The target was RsfS from Gammaproteobacteria, a ribosomal silencing factor that keeps the large and small ribosomal subunits from joining. The site comprised the face of a beta sheet, together with neighbouring loops and a helical segment.

Target sequence: MQTEEIKQLVINALEDLKAKDITVIDVRGRTSVTDYMILATGTSKKHAQAVCDNASAEAKAKGLKPLGAEGRDSSDWMLLDLGDVIVHVMTEQARHFYDLERLWGEPSEAQEVQKSQEDAE

Starting minibinder, 90 residues: MSLEEKRKREQNKEVVREFIRKLEERRDNITYEELEELIREYGRKYGKKEPFLRDIFYIAMKIAKFHKGERVADIVDEILSFLRMMLPRI

Folding the sequences together gives this model.
């Protein structure tokens, strides 16, 4: 299954269960172990778990066996490793605190403005 | 960001710095099996309570396994590159 097909499969699965703030981060220039990180927000721990479980189930239905999963039992942050794509589903509180887009993403115009304001203290 | 959040981020930084130092010290002498065990040890110790650290050590293990069979020092260098990229963003 092609990387772009996996990406779209995941996006569709996340949307089907109404995950919020779905964001795709291209990490091909930052790490060799995956191509994309897809972030999504659940409205509760249970919703985030259901969203992540649905993405896993949809991948399996297309013959793509997950390489790993973390956080199912009691975490506010679930990880699903599909090889070329790693999916992160978090509660809003976890999403805000960890801000994986800052950690993995390229600086954006908004991020540059925020940095300038902090530096100007 | 609250005082509690600043303390939590600083604690996460310290764990990552400690791991970097251990990898640097053992880079030329660690076996592949010892490298996996070191990563697993940190994941068990810190990852259960801290999802950020759980993911850091998950990715470190993924790097190690992806490069298995290469010179172990080169594998360590790949992991160090990842950690050094992440550290200033924590």
């Amino acid at each position: 299954m092609q990387t772009e097909e996996i990406k779209q499969l995941v996006i569709n699965a996340l949307e089907d269960l109404k995950a919020k703030d779905i964001t795709v981060i291209d990490v091909r220039g930052r790490t060799s172990v995956t191509d994309y990180m897809i972030l999504a927000t659940g409205t509760s721990k249970k919703h985030a778990q259901a969203v992540c479980d649905n993405a896993s189930a949809e991948a399996k239905a297309k013959g793509l066996k997950p390489l790993g999963a973390e956080g199912r039992d009691s975490s506010d942050w679930m990880l699903l490793d599909l090889g070329d794509v790693i999916v992160h589903v978090m509660t809003e509180q976890a999403r805000h605190f960890y801000d994986l887009e800052r950690l993995w993403g390229e600086p954006s115009e908004a991020q540059e403005v925020q940095k300038s304001q902090e530096d100007a203290e | 960001m609250s005082l509690e959040e600043k303390r939590k981020r600083e604690q996460n930084k310290e764990v990552v710095r400690e791991f970097i130092r251990k990898l640097e010290e053992r880079r030329d002498n660690i076996t592949y099996e010892e490298l996996e065990e070191l990563i697993r040890e940190y994941g068990r110790k810190y990852g259960k309570k801290e999802p950020f650290l759980r993911d850091i050590f998950y990715i470190a293990m993924k790097i190690a396994k992806f490069h298995k069979g290469e010179r172990v020092a080169d594998i360590v260098d790949e992991i160090l590159s990842f950690l050094r990229m992440m550290l200033p963003r924590i």

All structures and rankings here were computed, and none reflects a measured affinity.

In the starting model, binder helix 3 lay across the sheet, reaching from target Trp77 and Tyr98 past Asp81 to the loop residue Val33. Helix 4 met target Leu103 and Trp104, and helix 1 met Phe97. Each design was built on and compared with the baseline, the best design up to that point.

The first design put isoleucine in place of Arg9 in helix 1 and histidine in place of Met86 in helix 4, and it ranked lower. Arg9 had hydrogen-bonded to the backbone of target Phe97, while Met86 had rested against Leu103 and Trp104. The variant could not be placed reliably on the target, so its contacts offered no explanation.

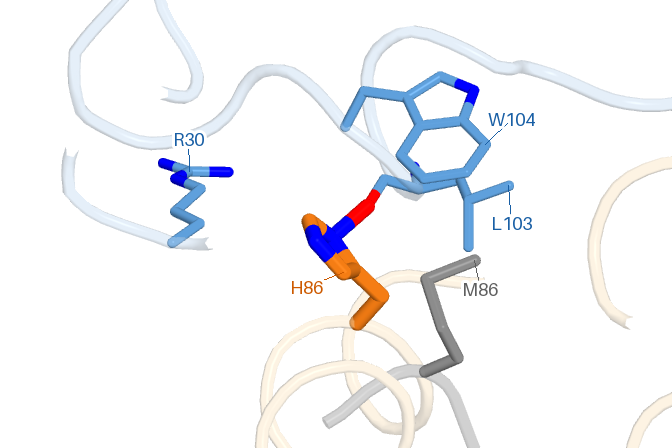
Histidine in place of Met86 near target Arg30, Leu103 and Trp104, with the old side chain gray, the new one orange and target residues blue. Here and below, any dashes link polar atoms that lie close in one sampled model; the description keeps to bonds found in a majority of the models.

With isoleucine in place of Arg9, tyrosine in place of Glu50, leucine in place of Phe52 and methionine in place of Ile59, the modelled interface improved greatly. In helix 3, Met59 kept the contact with target Trp104 and also reached Met37 and Ile86, as might suit a longer, flexible hydrophobic chain. Leu52 retained target Trp77 and Tyr98 but left Leu103. Removing Arg9 cost a hydrogen bond but withdrew a positive charge from near target Arg102; neither Ile9 nor the loop residue Tyr50 made a lasting contact. No single mutation could be credited, and all four entered the baseline.

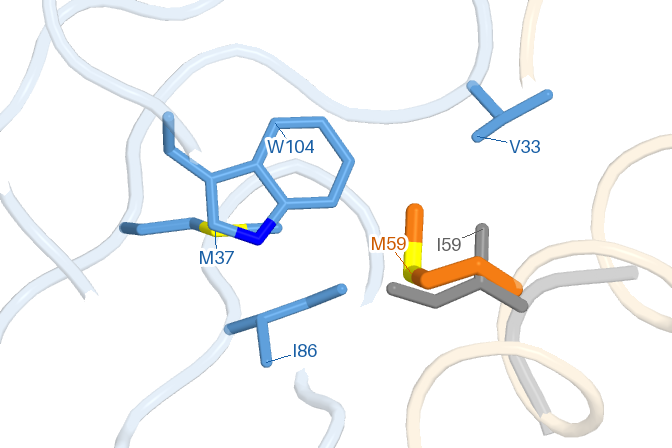
Methionine in place of Ile59, with target Val33, Met37, Ile86 and Trp104.

Tyrosine in place of Leu52 ranked far lower. The larger side chain left target Trp77 and Tyr98 for Asp99, Arg102 and Leu103, hydrogen-bonding to Arg102. Nearby, binder Asp55 switched its hydrogen bond from target Trp77 to Trp104 and lost Leu79. The new contacts apparently did not repay the disturbed fit on the sheet.

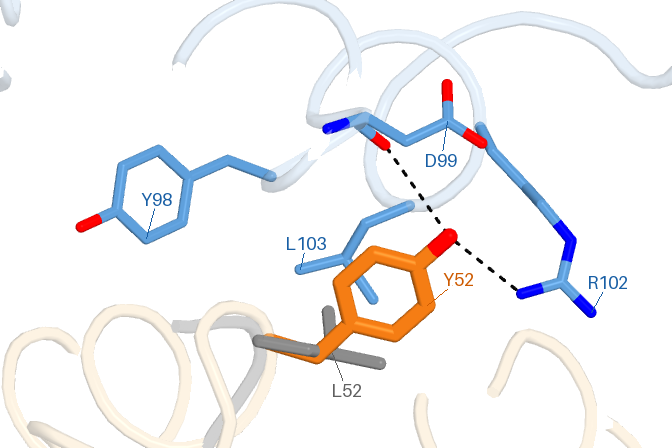
Tyrosine in place of Leu52 near target Tyr98, Asp99, Arg102 and Leu103, with the old binder overlaid on the new pose.

Glutamine in place of Met86 made the modelled interface deteriorate. Methionine had lain against target Leu103 and Trp104; glutamine still touched Trp104 but met Leu103 through a hydrogen bond to its backbone. Binder Asp55 also lost target Leu79. In this setting, nonpolar cover may have been worth more than the added bond.

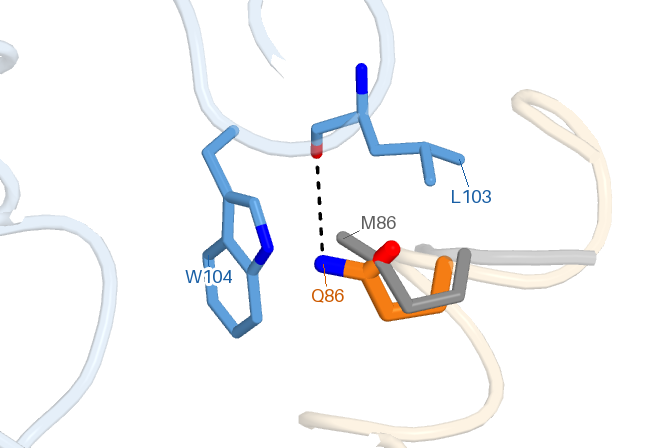
Glutamine in place of Met86, beside target Leu103 and Trp104.

A design with methionine in place of Ile63, in helix 3, ranked lower. Either residue touched target Val33, but the neighbours changed: binder Phe66 lost Val33, and Lys62 left target Ile86 while gaining hydrogen bonds to the backbones of Val33 and Gly83. The compact, branched isoleucine may have supported the surrounding packing better.

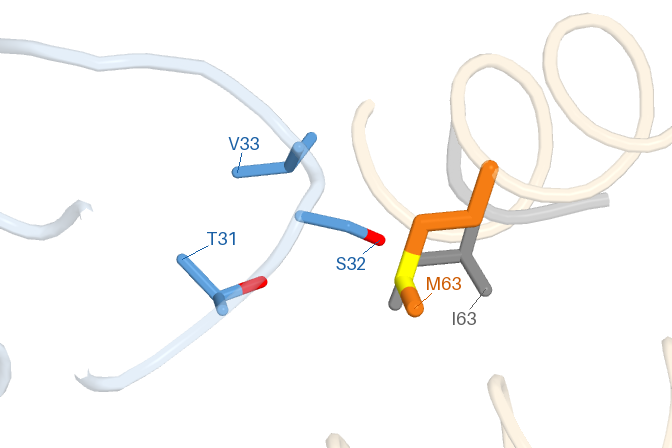
Methionine in place of Ile63, with target Thr31, Ser32 and Val33.

Proline in place of Arg54, leucine in place of Phe66, serine in place of Met85 and tryptophan in place of Arg89 together ranked far lower. Arg54 had engaged target Glu70 and the Trp77 backbone, Phe66 had touched Val33, Met85 had touched Arg30, and Arg89 had hydrogen-bonded to the backbones of Leu103 and Gly105. The replacements only grazed the target, and the binder shifted. Proline may have strained helix 3, although its effect was not isolated.

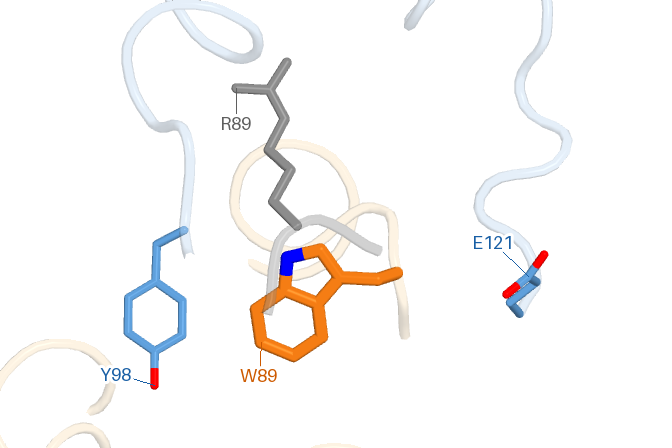
Tryptophan in place of Arg89 with target Tyr98 and Glu121, the old binder overlaid on the new pose.

With glutamine in place of Leu52 and proline in place of Arg89, the modelled interface deteriorated sharply. Gln52 kept target Tyr98 but lost Trp77, Pro89 preserved none of the arginine's contacts, and the binder moved on the site. Polarity beside the aromatic rings or a proline in helix 4 could each have contributed.

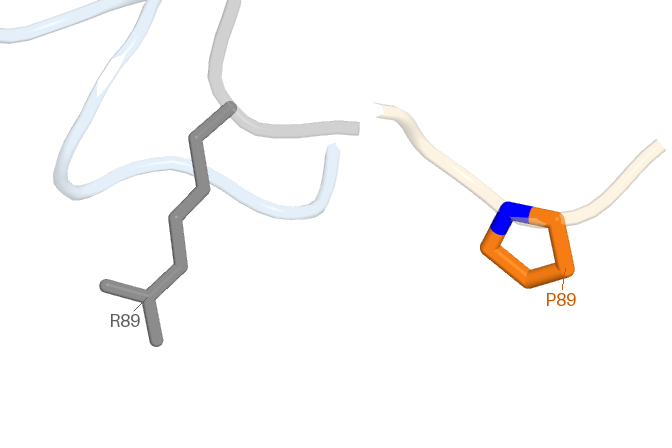
Proline in place of Arg89, with the old binder overlaid on the new pose and no target residue near enough to draw.

Methionine in place of Arg54 and tyrosine in place of Asp55, both in helix 3, ranked higher. Met54 stayed on target Glu70 and traded a hydrogen bond to the Trp77 backbone for packing against that residue. Tyr55 gave up the aspartate's hydrogen bond to Trp77 but still touched it and Leu79, while reaching target His88 and Leu100 and hydrogen-bonding to Trp104. Its ring plausibly filled space that the short aspartate had left open. The mutations were not tested separately, and both joined the baseline.

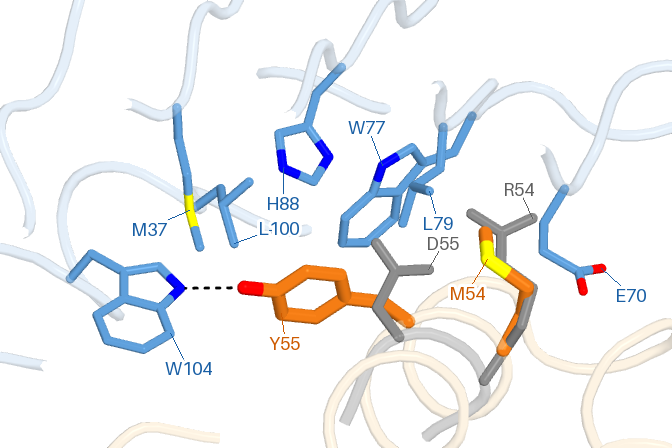
Tyrosine in place of Asp55 and methionine in place of Arg54, with target residues including Glu70, Trp77, His88, Leu100 and Trp104.

The next design combined valine in place of Ile9, leucine in place of Met59, alanine in place of Met85 and glutamine in place of Arg89, and ranked far lower. In the baseline, the first three positions had contacted target Phe97, Ile86 and Trp104, respectively; with shorter side chains, those contacts faded or vanished. Gln89 still touched target Leu103 but no longer bonded to its backbone. A cumulative loss of packing seemed likely.

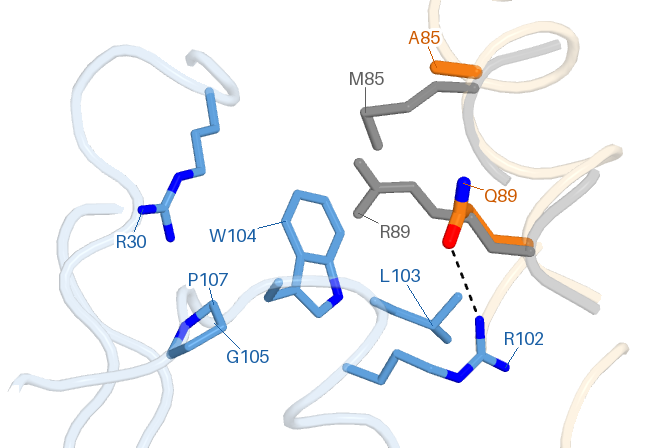
Glutamine in place of Arg89 and alanine in place of Met85, with target residues including Arg102, Leu103 and Trp104.

Tyrosine in place of Met59 caused a large deterioration in the modelled interface. The ring kept target Ile86, added Met37, His88 and Trp104, and hydrogen-bonded to His88, while binder Met54 lost target Trp77. These contacts did not readily explain so large a drop, but a rigid ring may have crowded a space to which methionine could adapt.

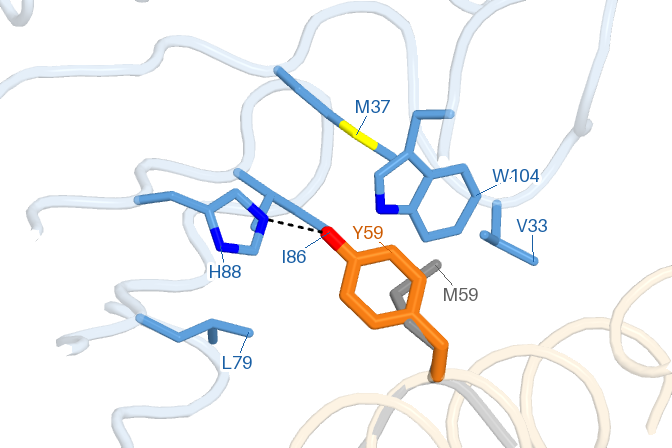
Tyrosine in place of Met59, with target residues including Met37, Ile86, His88 and Trp104.

Lysine in place of Pro51, at the start of helix 3, ranked far lower. Like proline, it touched target Trp77 and Tyr98, but binder Leu52 and Met54 both lost Trp77. Proline often suits the first turn of a helix, and its rigidity may have positioned these neighbours.

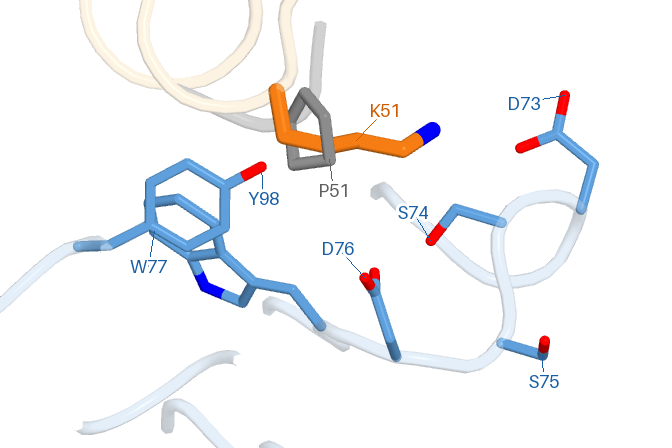
Lysine in place of Pro51, with target residues including Asp76, Trp77 and Tyr98.

Given glycine in place of Pro51, tyrosine in place of Met54, tryptophan in place of Met59 and serine in place of Ile63, the modelled interface deteriorated greatly. Trp59 spread beyond target Ile86 to Met37, Trp104 and the Val33 loop. However, Gly51 only skimmed target Trp77 and Tyr98, Tyr54 lost Trp77 and scarcely met Glu70, and Ser63 hardly reached Val33. Bulk at the centre apparently could not replace packing along the helix.

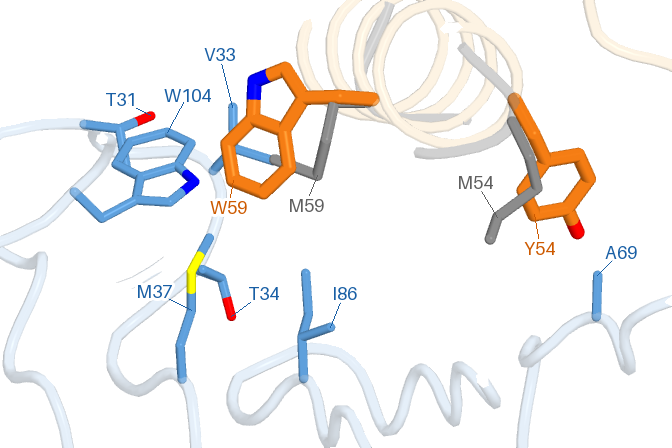
Tryptophan in place of Met59 and tyrosine in place of Met54, with target residues including Val33, Met37, Ile86 and Trp104.

Isoleucine in place of Arg89, near the end of helix 4, left the ranking essentially unchanged. It kept the main-chain hydrogen bond to target Arg102 and packed against Arg102 and Leu103. Losing the bond to the Leu103 backbone may have been offset by relief of repulsion from target Arg30. The baseline retained arginine.

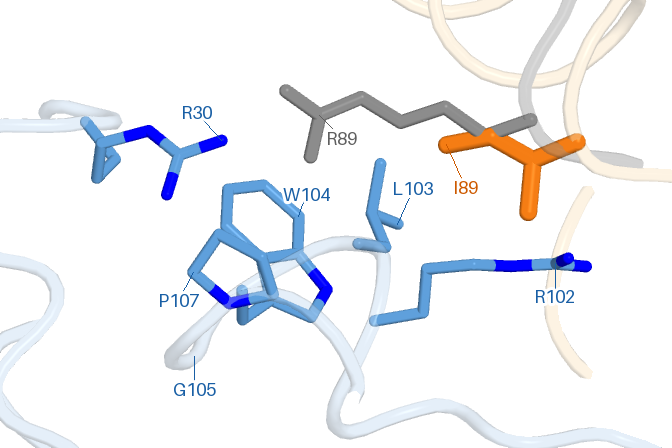
Isoleucine in place of Arg89, with target residues including Arg30, Arg102 and Leu103.

A design carrying phenylalanine in place of Glu5, leucine in place of Pro51, asparagine in place of Met54 and phenylalanine in place of Lys62 ranked far lower. The original residues had supplied packing against target Phe97, Trp77 and Glu70, among others, and Lys62 had formed a salt bridge with Asp81. No dependable pose emerged, leaving the cause unresolved.

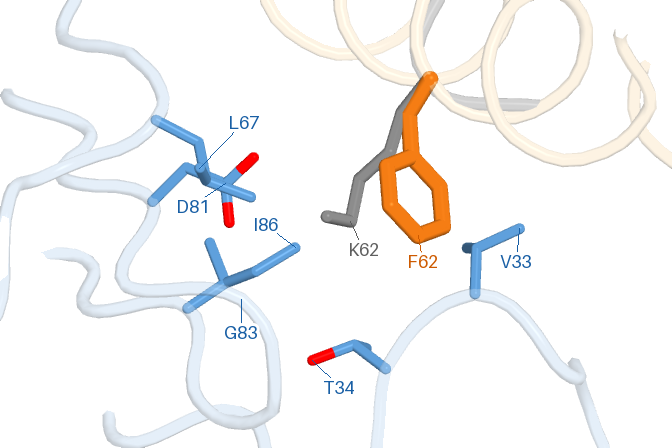
Phenylalanine in place of Lys62 near target Val33, Asp81 and Ile86, with the variant overlaid on the earlier design's pose.

With asparagine in place of Lys62, in helix 3, the modelled interface deteriorated steeply. Lysine had laid its long chain against target Val33 and Ile86 while pairing its charge with Asp81. Asparagine kept Val33 and hydrogen-bonded to Asp81, but lost the salt bridge and Ile86; binder Phe66 also left Val33. Both length and charge probably mattered.

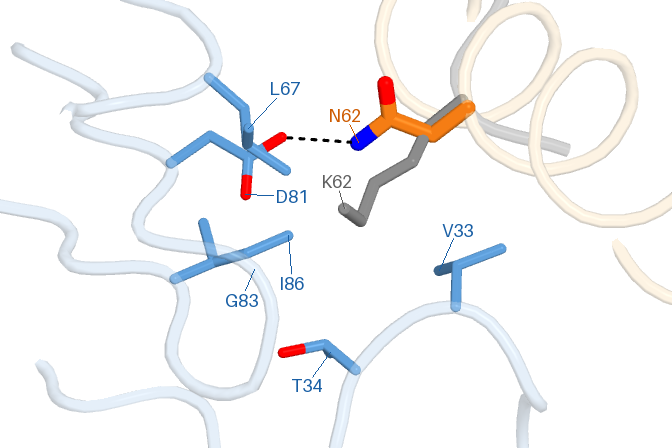
Asparagine in place of Lys62, with target residues including Val33, Asp81 and Ile86.

Glutamine in place of Met86, now on the baseline containing Met54 and Tyr55, ranked higher. It exchanged packing against target Leu103 for a hydrogen bond to that residue's backbone, while binder Tyr55 lost target Leu79. Unlike in the earlier baseline, where this mutation had ranked lower, Met86 no longer lay against target Trp104, which binder Tyr55 and Met85 now engaged. The bond may therefore have come at a smaller cost in nonpolar contact. Gln86 was carried forward.

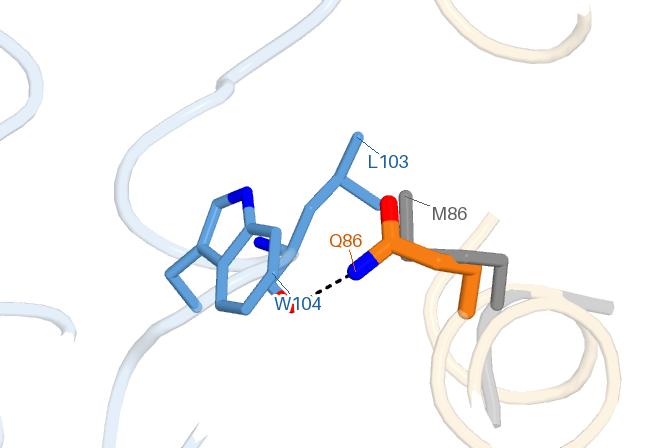
Glutamine in place of Met86, beside target Leu103 and Trp104.

This design was the best overall, ranking far higher than the start, and its interface was predicted with confidence. It differed from the start by Ile9, Tyr50, Leu52, Met54, Tyr55, Met59 and Gln86.

Final sequence: MSLEEKRKIEQNKEVVREFIRKLEERRDNITYEELEELIREYGRKYGKKYPLLMYIFYMAMKIAKFHKGERVADIVDEILSFLRMQLPRI

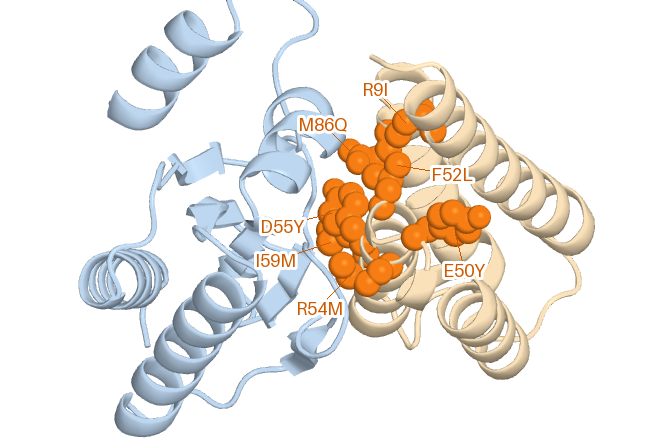
The whole final complex, with the target pale blue, the binder pale orange and side chains that differ from the start as orange spheres.

Overall, the predictions favored a helix fitted closely along the target's sheet. At one end, binder Pro51, Leu52 and Met54 supplied moderately sized nonpolar side chains around target Trp77, and Tyr55 provided a ring with a polar tip reaching Trp104. Further along, the preferred residues were flexible Met59 over target Met37 and Ile86, long, positive Lys62 at Asp81, and branched Ile63 at Val33. Binder Tyr58 hydrogen-bonded to target Asp81 and binder Phe82 lay against Trp104, although neither was varied. At the edges, helix 1 covered target Phe97, position 89 accepted arginine or isoleucine, and glutamine was favored at 86 only once Met54 and Tyr55 were present.

The predictions disfavored tyrosine at binder positions 52 and 59, lysine at 51, asparagine at 62 and methionine at 63, as well as combinations that introduced helical prolines or shortened several contacting side chains. Extra contacts at one position tended not to help when packing on target Trp77 was lost.